User: The target is a DUF3168 domain-containing protein from Chryseobacterium, or possibly one domain of it: MKNPDKWIRKYFYQTLSNMVVNGIPVKLYDTTTPNNDNVLIVLSTQSGSDNWQTKCSVDKLRDINIDVITRYKGNVGSRALLDDIIEEILQRTEKISIENFIVQYYNISYPLDLNQSTSTETIYRKIIKYSLKLKEDGR

The starting design is a 66-residue minibinder: HPFPYGFSDANMEEMIRQAVEYRANPYLTGAQRRNYDRGINKWLRDPEFRRRFEAEERRQEARRAQ

Folding the sequences together gives this model.
């Protein structure tokens, strides 16, 4: 029985690489960030379950969170860049294909939308959660 | 403000550095280059942005020449 987690991360990493939105590059990180970048996407947490339908049939339910962050030095900025990045992510992920699995369906939700402003920085942050139902290819 | 998306001076400095690095990537596809050009050329119409962008290009070129 195969674990889809690494193949899901591979798909999102490849799909969201080298993103430029309106002339602005967007950095992509898997799990951790090495620097305090200002415009970035993080492939963050994954969760899931395996639901046996029969002794030979299992549905693999998997969530992955895509954390999108824009930071502005000072009490400045706008949500417009974050919104444009989210739209580009959604366009790139219109069809999700995971190596070694059949994607039966997926759902998108937005569990976090956060604005934080202090005298030294402003942060706009949004998480896109992809909930996938997978079956092993050839099972 | 003349800066994209309300960026501060510090944000602009970082954005320009990353944009210049992106443009220099030899592995960009033609489609990626056209998409990048479409975006960045809007900002390059501003003389101050262009001046800062070109200064950063010179800085990165000098580092590569060492």
């Amino acid at each position: 029985m195969k674990n889809p987690d690494k193949w899901i991360r591979k798909y999102f990493y490849q799909t969201l690489s080298n993103m430029v939105v309106n002339g602005i590059p967007v950095k992509l990180y898997d799990t951790t960030t090495p620097n305090n970048d200002n415009v970035l996407i993080v492939l963050s947490t994954q969760s899931g379950s395996d639901n046996w339908q029969t002794k030979c049939s299992v549905d693999k339910l998997r969530d992955i969170n895509i954390d999108v962050i824009t930071r502005y030095k000072g009490n400045v900025g706008s949500r417009a860049l974050l919104d444009d990045i989210i739209e580009e992510i959604l366009q790139r992920t219109e069809k999700i294909s995971i190596e070694n699995f059949i994607v039966q369906y997926y759902n998108i939700s937005y569990p976090l939308d956060l604005n934080q402003s202090t005298s030294t920085e402003t942060i706009y942050r949004k998480i896109i959660k992809y909930s996938l139902k997978l079956k092993e290819d050839g099972r | 403000h003349p800066f994209p998306y309300g960026f501060s001076d510090a944000n602009m400095e970082e954005m320009i550095r990353q944009a210049v690095e992106y443009r220099a990537n030899p592995y960009l596809t033609g489609a990626q280059r056209r998409n990048y050009d479409r975006g960045i050329n809007k900002w390059l119409r501003d003389p101050e942005f262009r001046r800062r962008f070109e200064a950063e290009e010179r800085r990165q070129e000098a580092r590569r020449a060492q």

Where does it sit?

Model: The site is mostly loops. It includes the target's nonpolar V20, I24 and P25, its R71 to S78 stretch, and its helical A80, L81 and D84. The binder meets it with an N-terminal loop and two helices. Every structure, gain, loss or lack of change described here is computed rather than measured.

User: What do the binder substitutions R23→Q and G39→N do?

Model: R23 in helix 1 has no lasting contact, and G39 in helix 2 grazes target N22 and G23. The variant ranks far worse than the start and has no reliable pose. Asparagine may crowd the target loop, though its effect is not isolated.

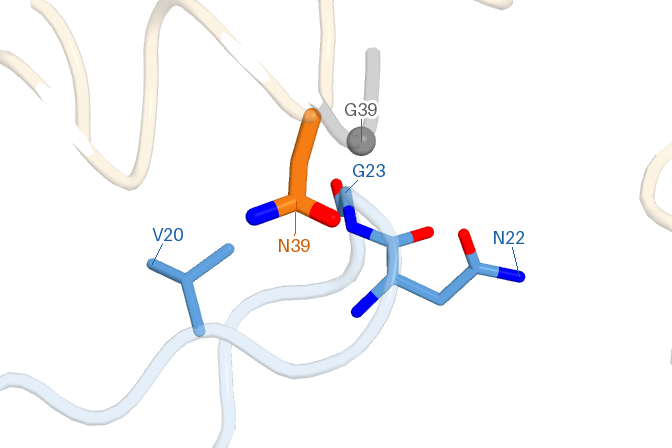
G39→N near target V20, N22 and G23, with old side chains gray, new ones orange and target residues blue. Here and below, any dashes link polar atoms that lie close in one sampled model; the discussion ignores those that don't recur across predictions.

User: And Y5→M with F7→L?

Model: In the binder's loop, Y5 hydrogen-bonds to target N22 and D84 and lies against I24, A80 and L81, while F7 touches target I24, Y72 and L81. This pair is far inferior by the score, with uncertain placement. The smaller side chains probably cannot replace the rings' packing or the hydroxyl.

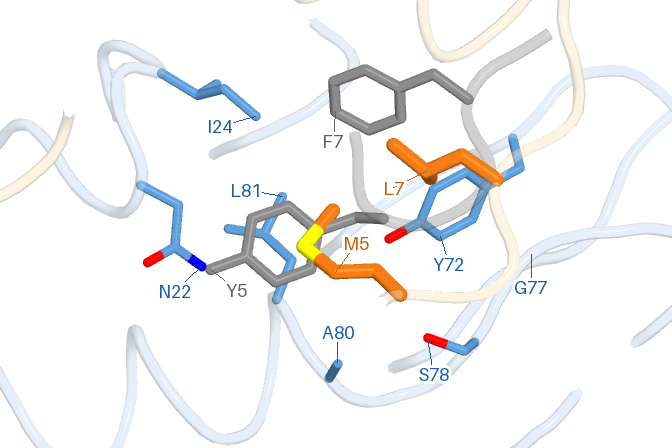
Y5→M and F7→L among target N22, I24, Y72 and L81.

User: What about P4→Y with K42→M?

Model: Loop residue P4 brushes target I24, and K42 in helix 2 hydrogen-bonds to target N22. The result ranks much worse, and no dependable pose emerges. Losing either proline's rigidity or lysine's bond could be responsible.

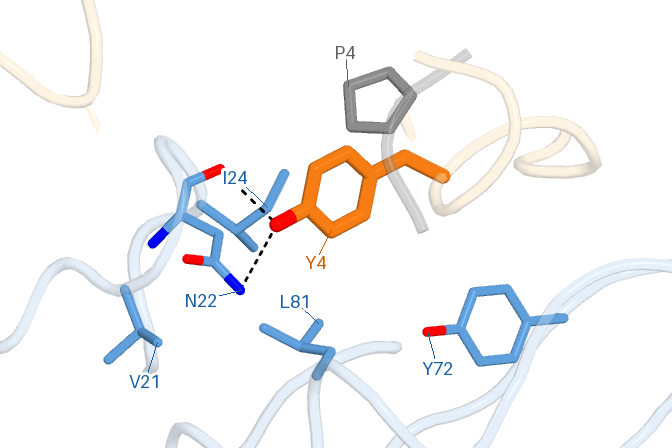
P4→Y near target N22, I24 and Y72.

User: G6→K with Y22→L?

Model: G6 in the loop makes a backbone hydrogen bond with target G77. Y22 in helix 1 bonds to the target's N18 backbone and rests on V20 and P25. By the score, the variant is greatly inferior. Its position is unresolved, perhaps because the loop needs glycine's flexibility or leucine covers less surface.

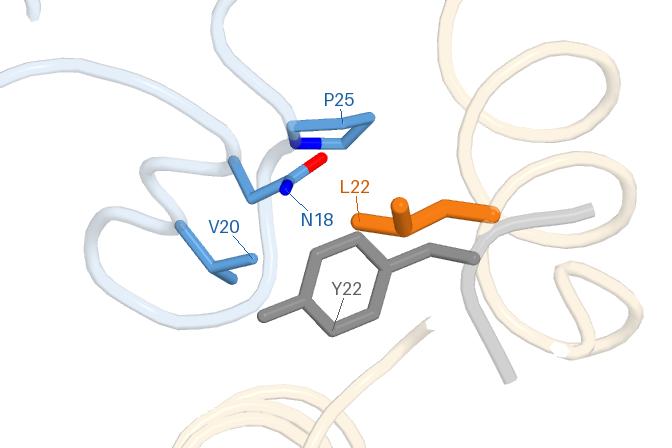
Y22→L beside target N18, V20 and P25.

User: How does M15→R fare?

Model: M15 in helix 1 leans on target I24. Arginine ranks far worse, leaving no trustworthy pose. In this design, it may remove needed nonpolar cover from that isoleucine.

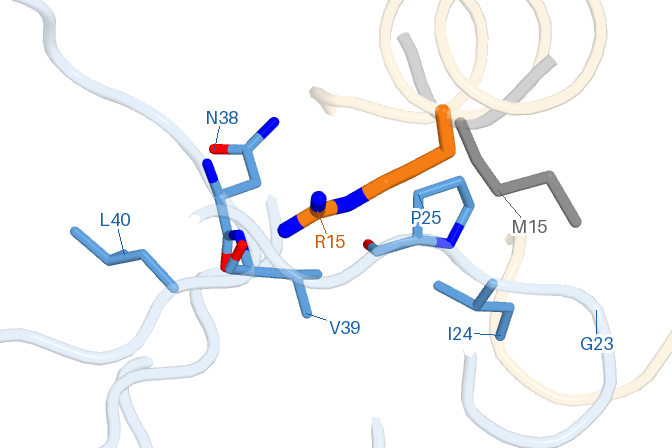
M15→R laid onto the earlier pose, near target I24, P25 and V39.

User: And Y22→M?

Model: This replaces the tyrosine spanning target N18, V20 and P25. It ranks worse, and the binder cannot be placed reliably. The ring, its hydroxyl or both likely contribute.

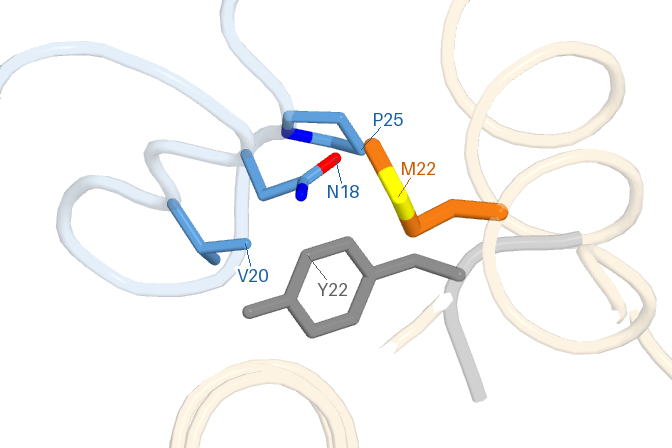
Y22→M beside target N18, V20 and P25.

User: G6→D with Y36→K?

Model: G6 pairs with the target's G77 backbone, and Y36 in helix 2 covers target V20. The combination is far inferior by the score, with no settled pose. Aspartate may strain the loop, or lysine may suit the valine poorly.

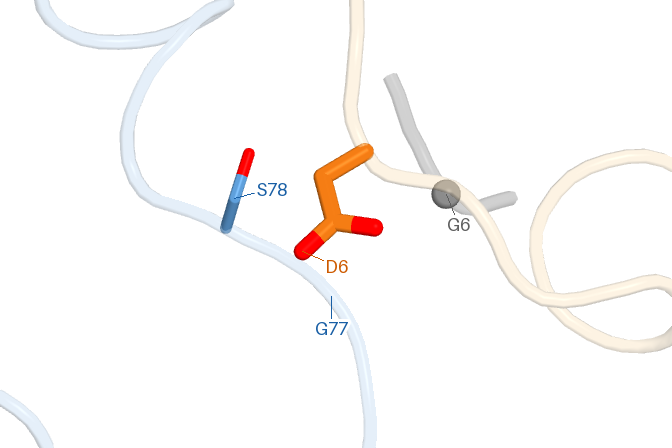
G6→D next to target G77 and S78.

User: A10→E with Y36→F?

Model: A10 in helix 1 touches target K73, and Y36 lies on target V20. This variant ranks far better and becomes the running best. Both new residues keep those partners. Glutamate may complement the lysine's charge, and phenylalanine may suit the nonpolar valine, but neither can be credited separately.

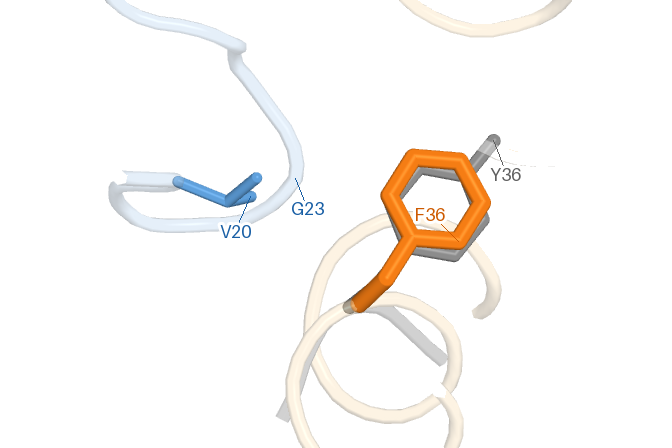
Y36→F near target V20 and G23.

User: On that design, what about N11→I with I40→H?

Model: N11 in helix 1 bonds to the target backbone at R71 and K73 and touches Y72, while I40 in helix 2 skims target G23. Against the running best, the pair ranks much worse. I11 still touches target Y72, H40 bonds to the target's G23 backbone, and binder M15 reaches target V39. Losing asparagine's hydrogen bonds plausibly outweighs the gains.

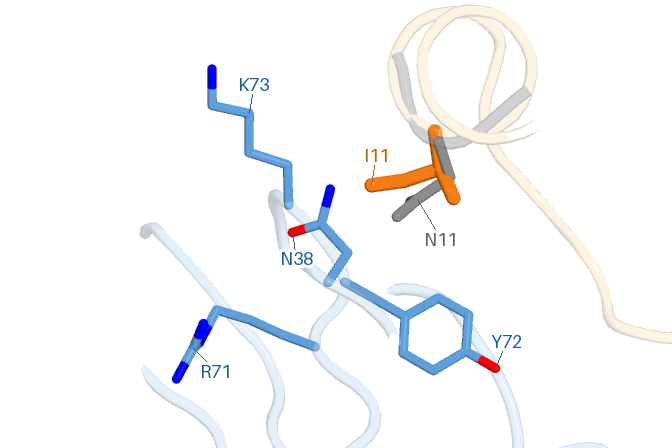
N11→I beside target R71, Y72 and K73.

User: M15→R with A19→M?

Model: In helix 1, M15 contacts target I24 and A19 contacts target P25. The variant is superior by the score, so both substitutions carry forward. R15 lies against target V39, M19 covers target I24 and P25, and binder W43 also reaches I24. Binder N11 loses its bond to target R71, and binder Q18 leaves target K27. M19 may supply the cover missing when M15→R stands alone, although E10 and F36 are also present now.

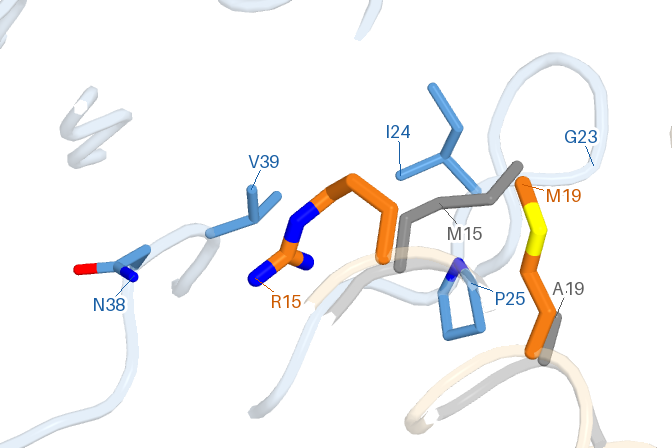
M15→R and A19→M near target I24, P25 and V39.

User: Y5→F with Q18→H?

Model: Y5 nestles among target N22, I24, A80 and L81, bonding to D84 and, through backbone, Y72. Q18 in helix 1 now bonds to target D37. The ranking is far worse and the pose uncertain. The missing tyrosine hydroxyl is a plausible cause, but so is the loss of glutamine.

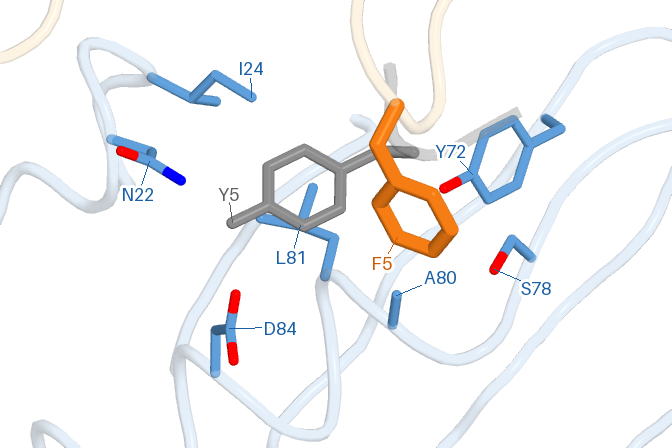
Y5→F laid onto the earlier pose, near target N22, L81 and D84.

User: Y5→L with E14→D?

Model: Y5 fills that same patch, and E14 in helix 1 sits near the similarly charged target D37. This is much inferior by the score, without a credible pose. Leucine's lack of a ring and hydroxyl probably matters, while aspartate retains the negative charge.

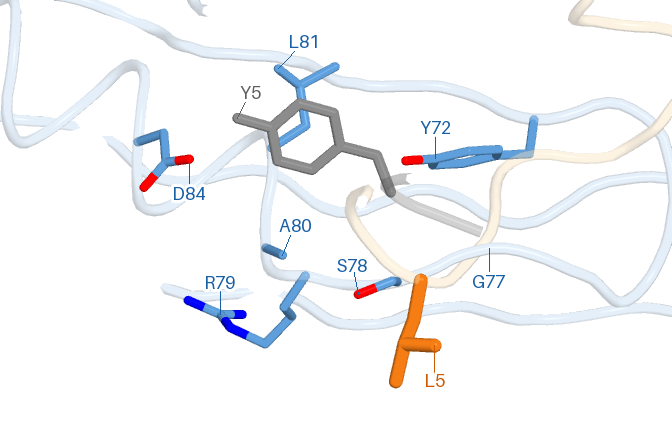
Y5→L laid onto the earlier pose, near target A80, L81 and D84.

User: What does G6→Y do?

Model: G6 now lightly contacts target Y72 and V76 to S78. Tyrosine ranks far worse. Y6 bonds to target N22 and D84 and lies on I24, A80 and L81, while binder Y5 shifts to target S78. The new ring appears to take its neighbor's place, pulling the loop out of register.

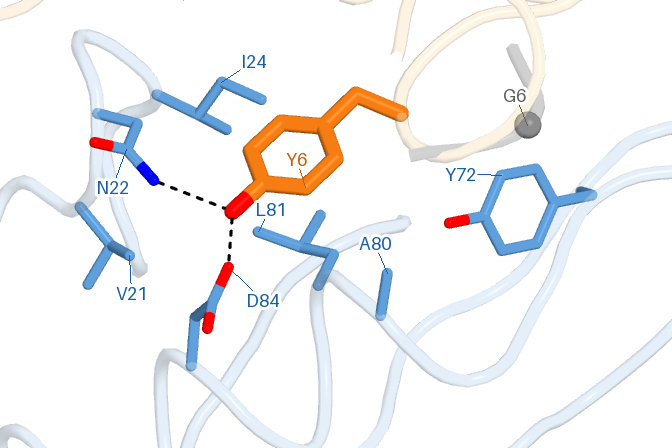
G6→Y, with the old binder laid onto the new pose, near target N22, I24 and D84.

User: Y5→V with N11→D?

Model: Y5 sits between target I24 and D84, and N11 touches target Y72 and bonds to the K73 backbone. Together the substitutions rank much worse, with no clear placement. Valine is probably too short, and aspartate's side chain cannot donate a hydrogen bond as asparagine's can.

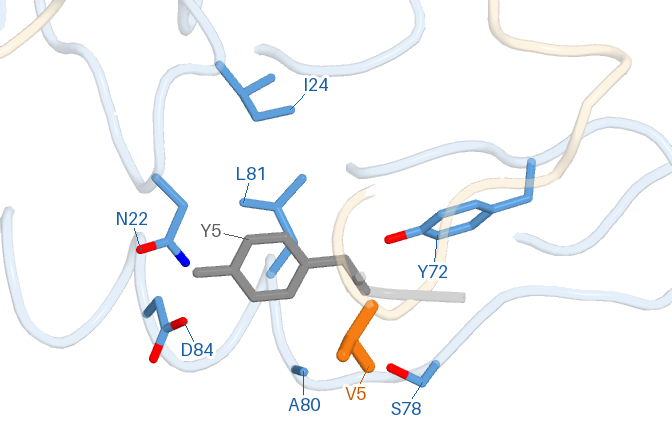
Y5→V near target N22, I24, L81 and D84.

User: And F3→Y?

Model: F3 in the loop has no persistent target contact. The variant ranks better and becomes the running best. Y3 has no lasting contact either, though binder Q18 regains target K27. The contacts do not clearly explain the gain.

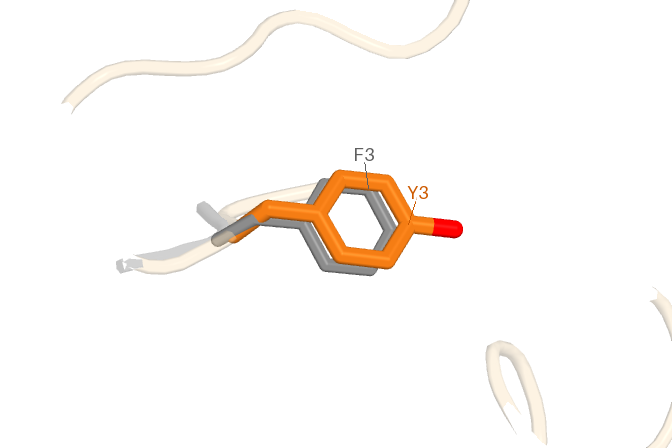
F3→Y, with no target residue close enough to draw.

User: M19→E with I40→L?

Model: M19 covers target I24 and P25, and I40 just reaches target G23. By the score this is far inferior, and the pose is unreliable. A charge against that nonpolar patch is the likelier cause, though leucine may contribute.

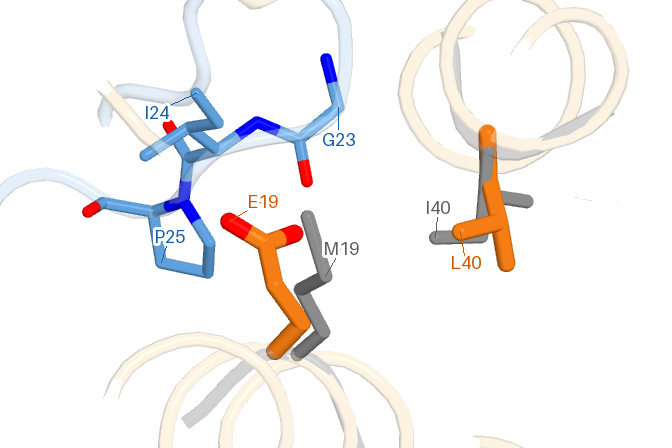
M19→E and I40→L laid onto the earlier pose, near target G23, I24 and P25.

User: Which design is best overall?

Model: The one carrying F3→Y, A10→E, M15→R, A19→M and Y36→F ranks far better than the start and has a confident predicted interface. Its sequence is: HPYPYGFSDENMEERIRQMVEYRANPYLTGAQRRNFDRGINKWLRDPEFRRRFEAEERRQEARRAQ

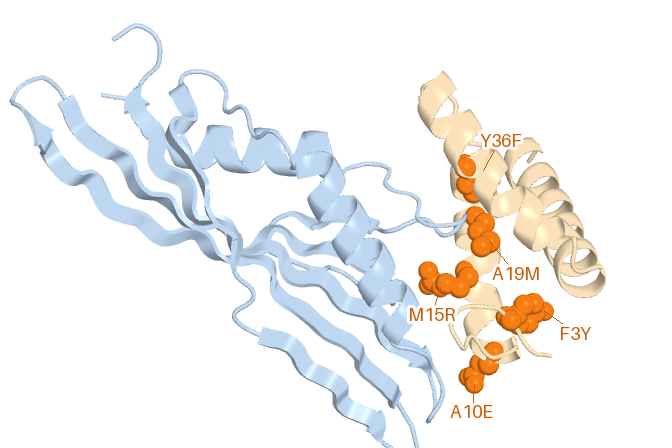
The final complex, with the target pale blue, the binder pale orange and substituted side chains as orange spheres.

User: What does this target want from a binder?

Model: In the binder's loop, the predictions favor tyrosine at 5, packed among target I24, A80 and L81 and bonded to D84, followed by glycine at 6 and an aromatic at 7. Target V20, I24 and P25 appear to suit large nonpolar or aromatic partners, supplied by binder M19, Y22, F36 and W43. Binder N11, Y22, N35 and W43 add hydrogen bonds to the target backbone. Binder E10 by target K73 and binder R15 by target V39 fit too, though each gains only as part of a pair.

The predictions disfavor a bulky residue at 6, methionine at 22, and arginine at 15 alone in the starting design. Replacing Y5 or N11, or putting a charge at 19 or 36, also looks unfavorable, but that evidence comes from paired substitutions.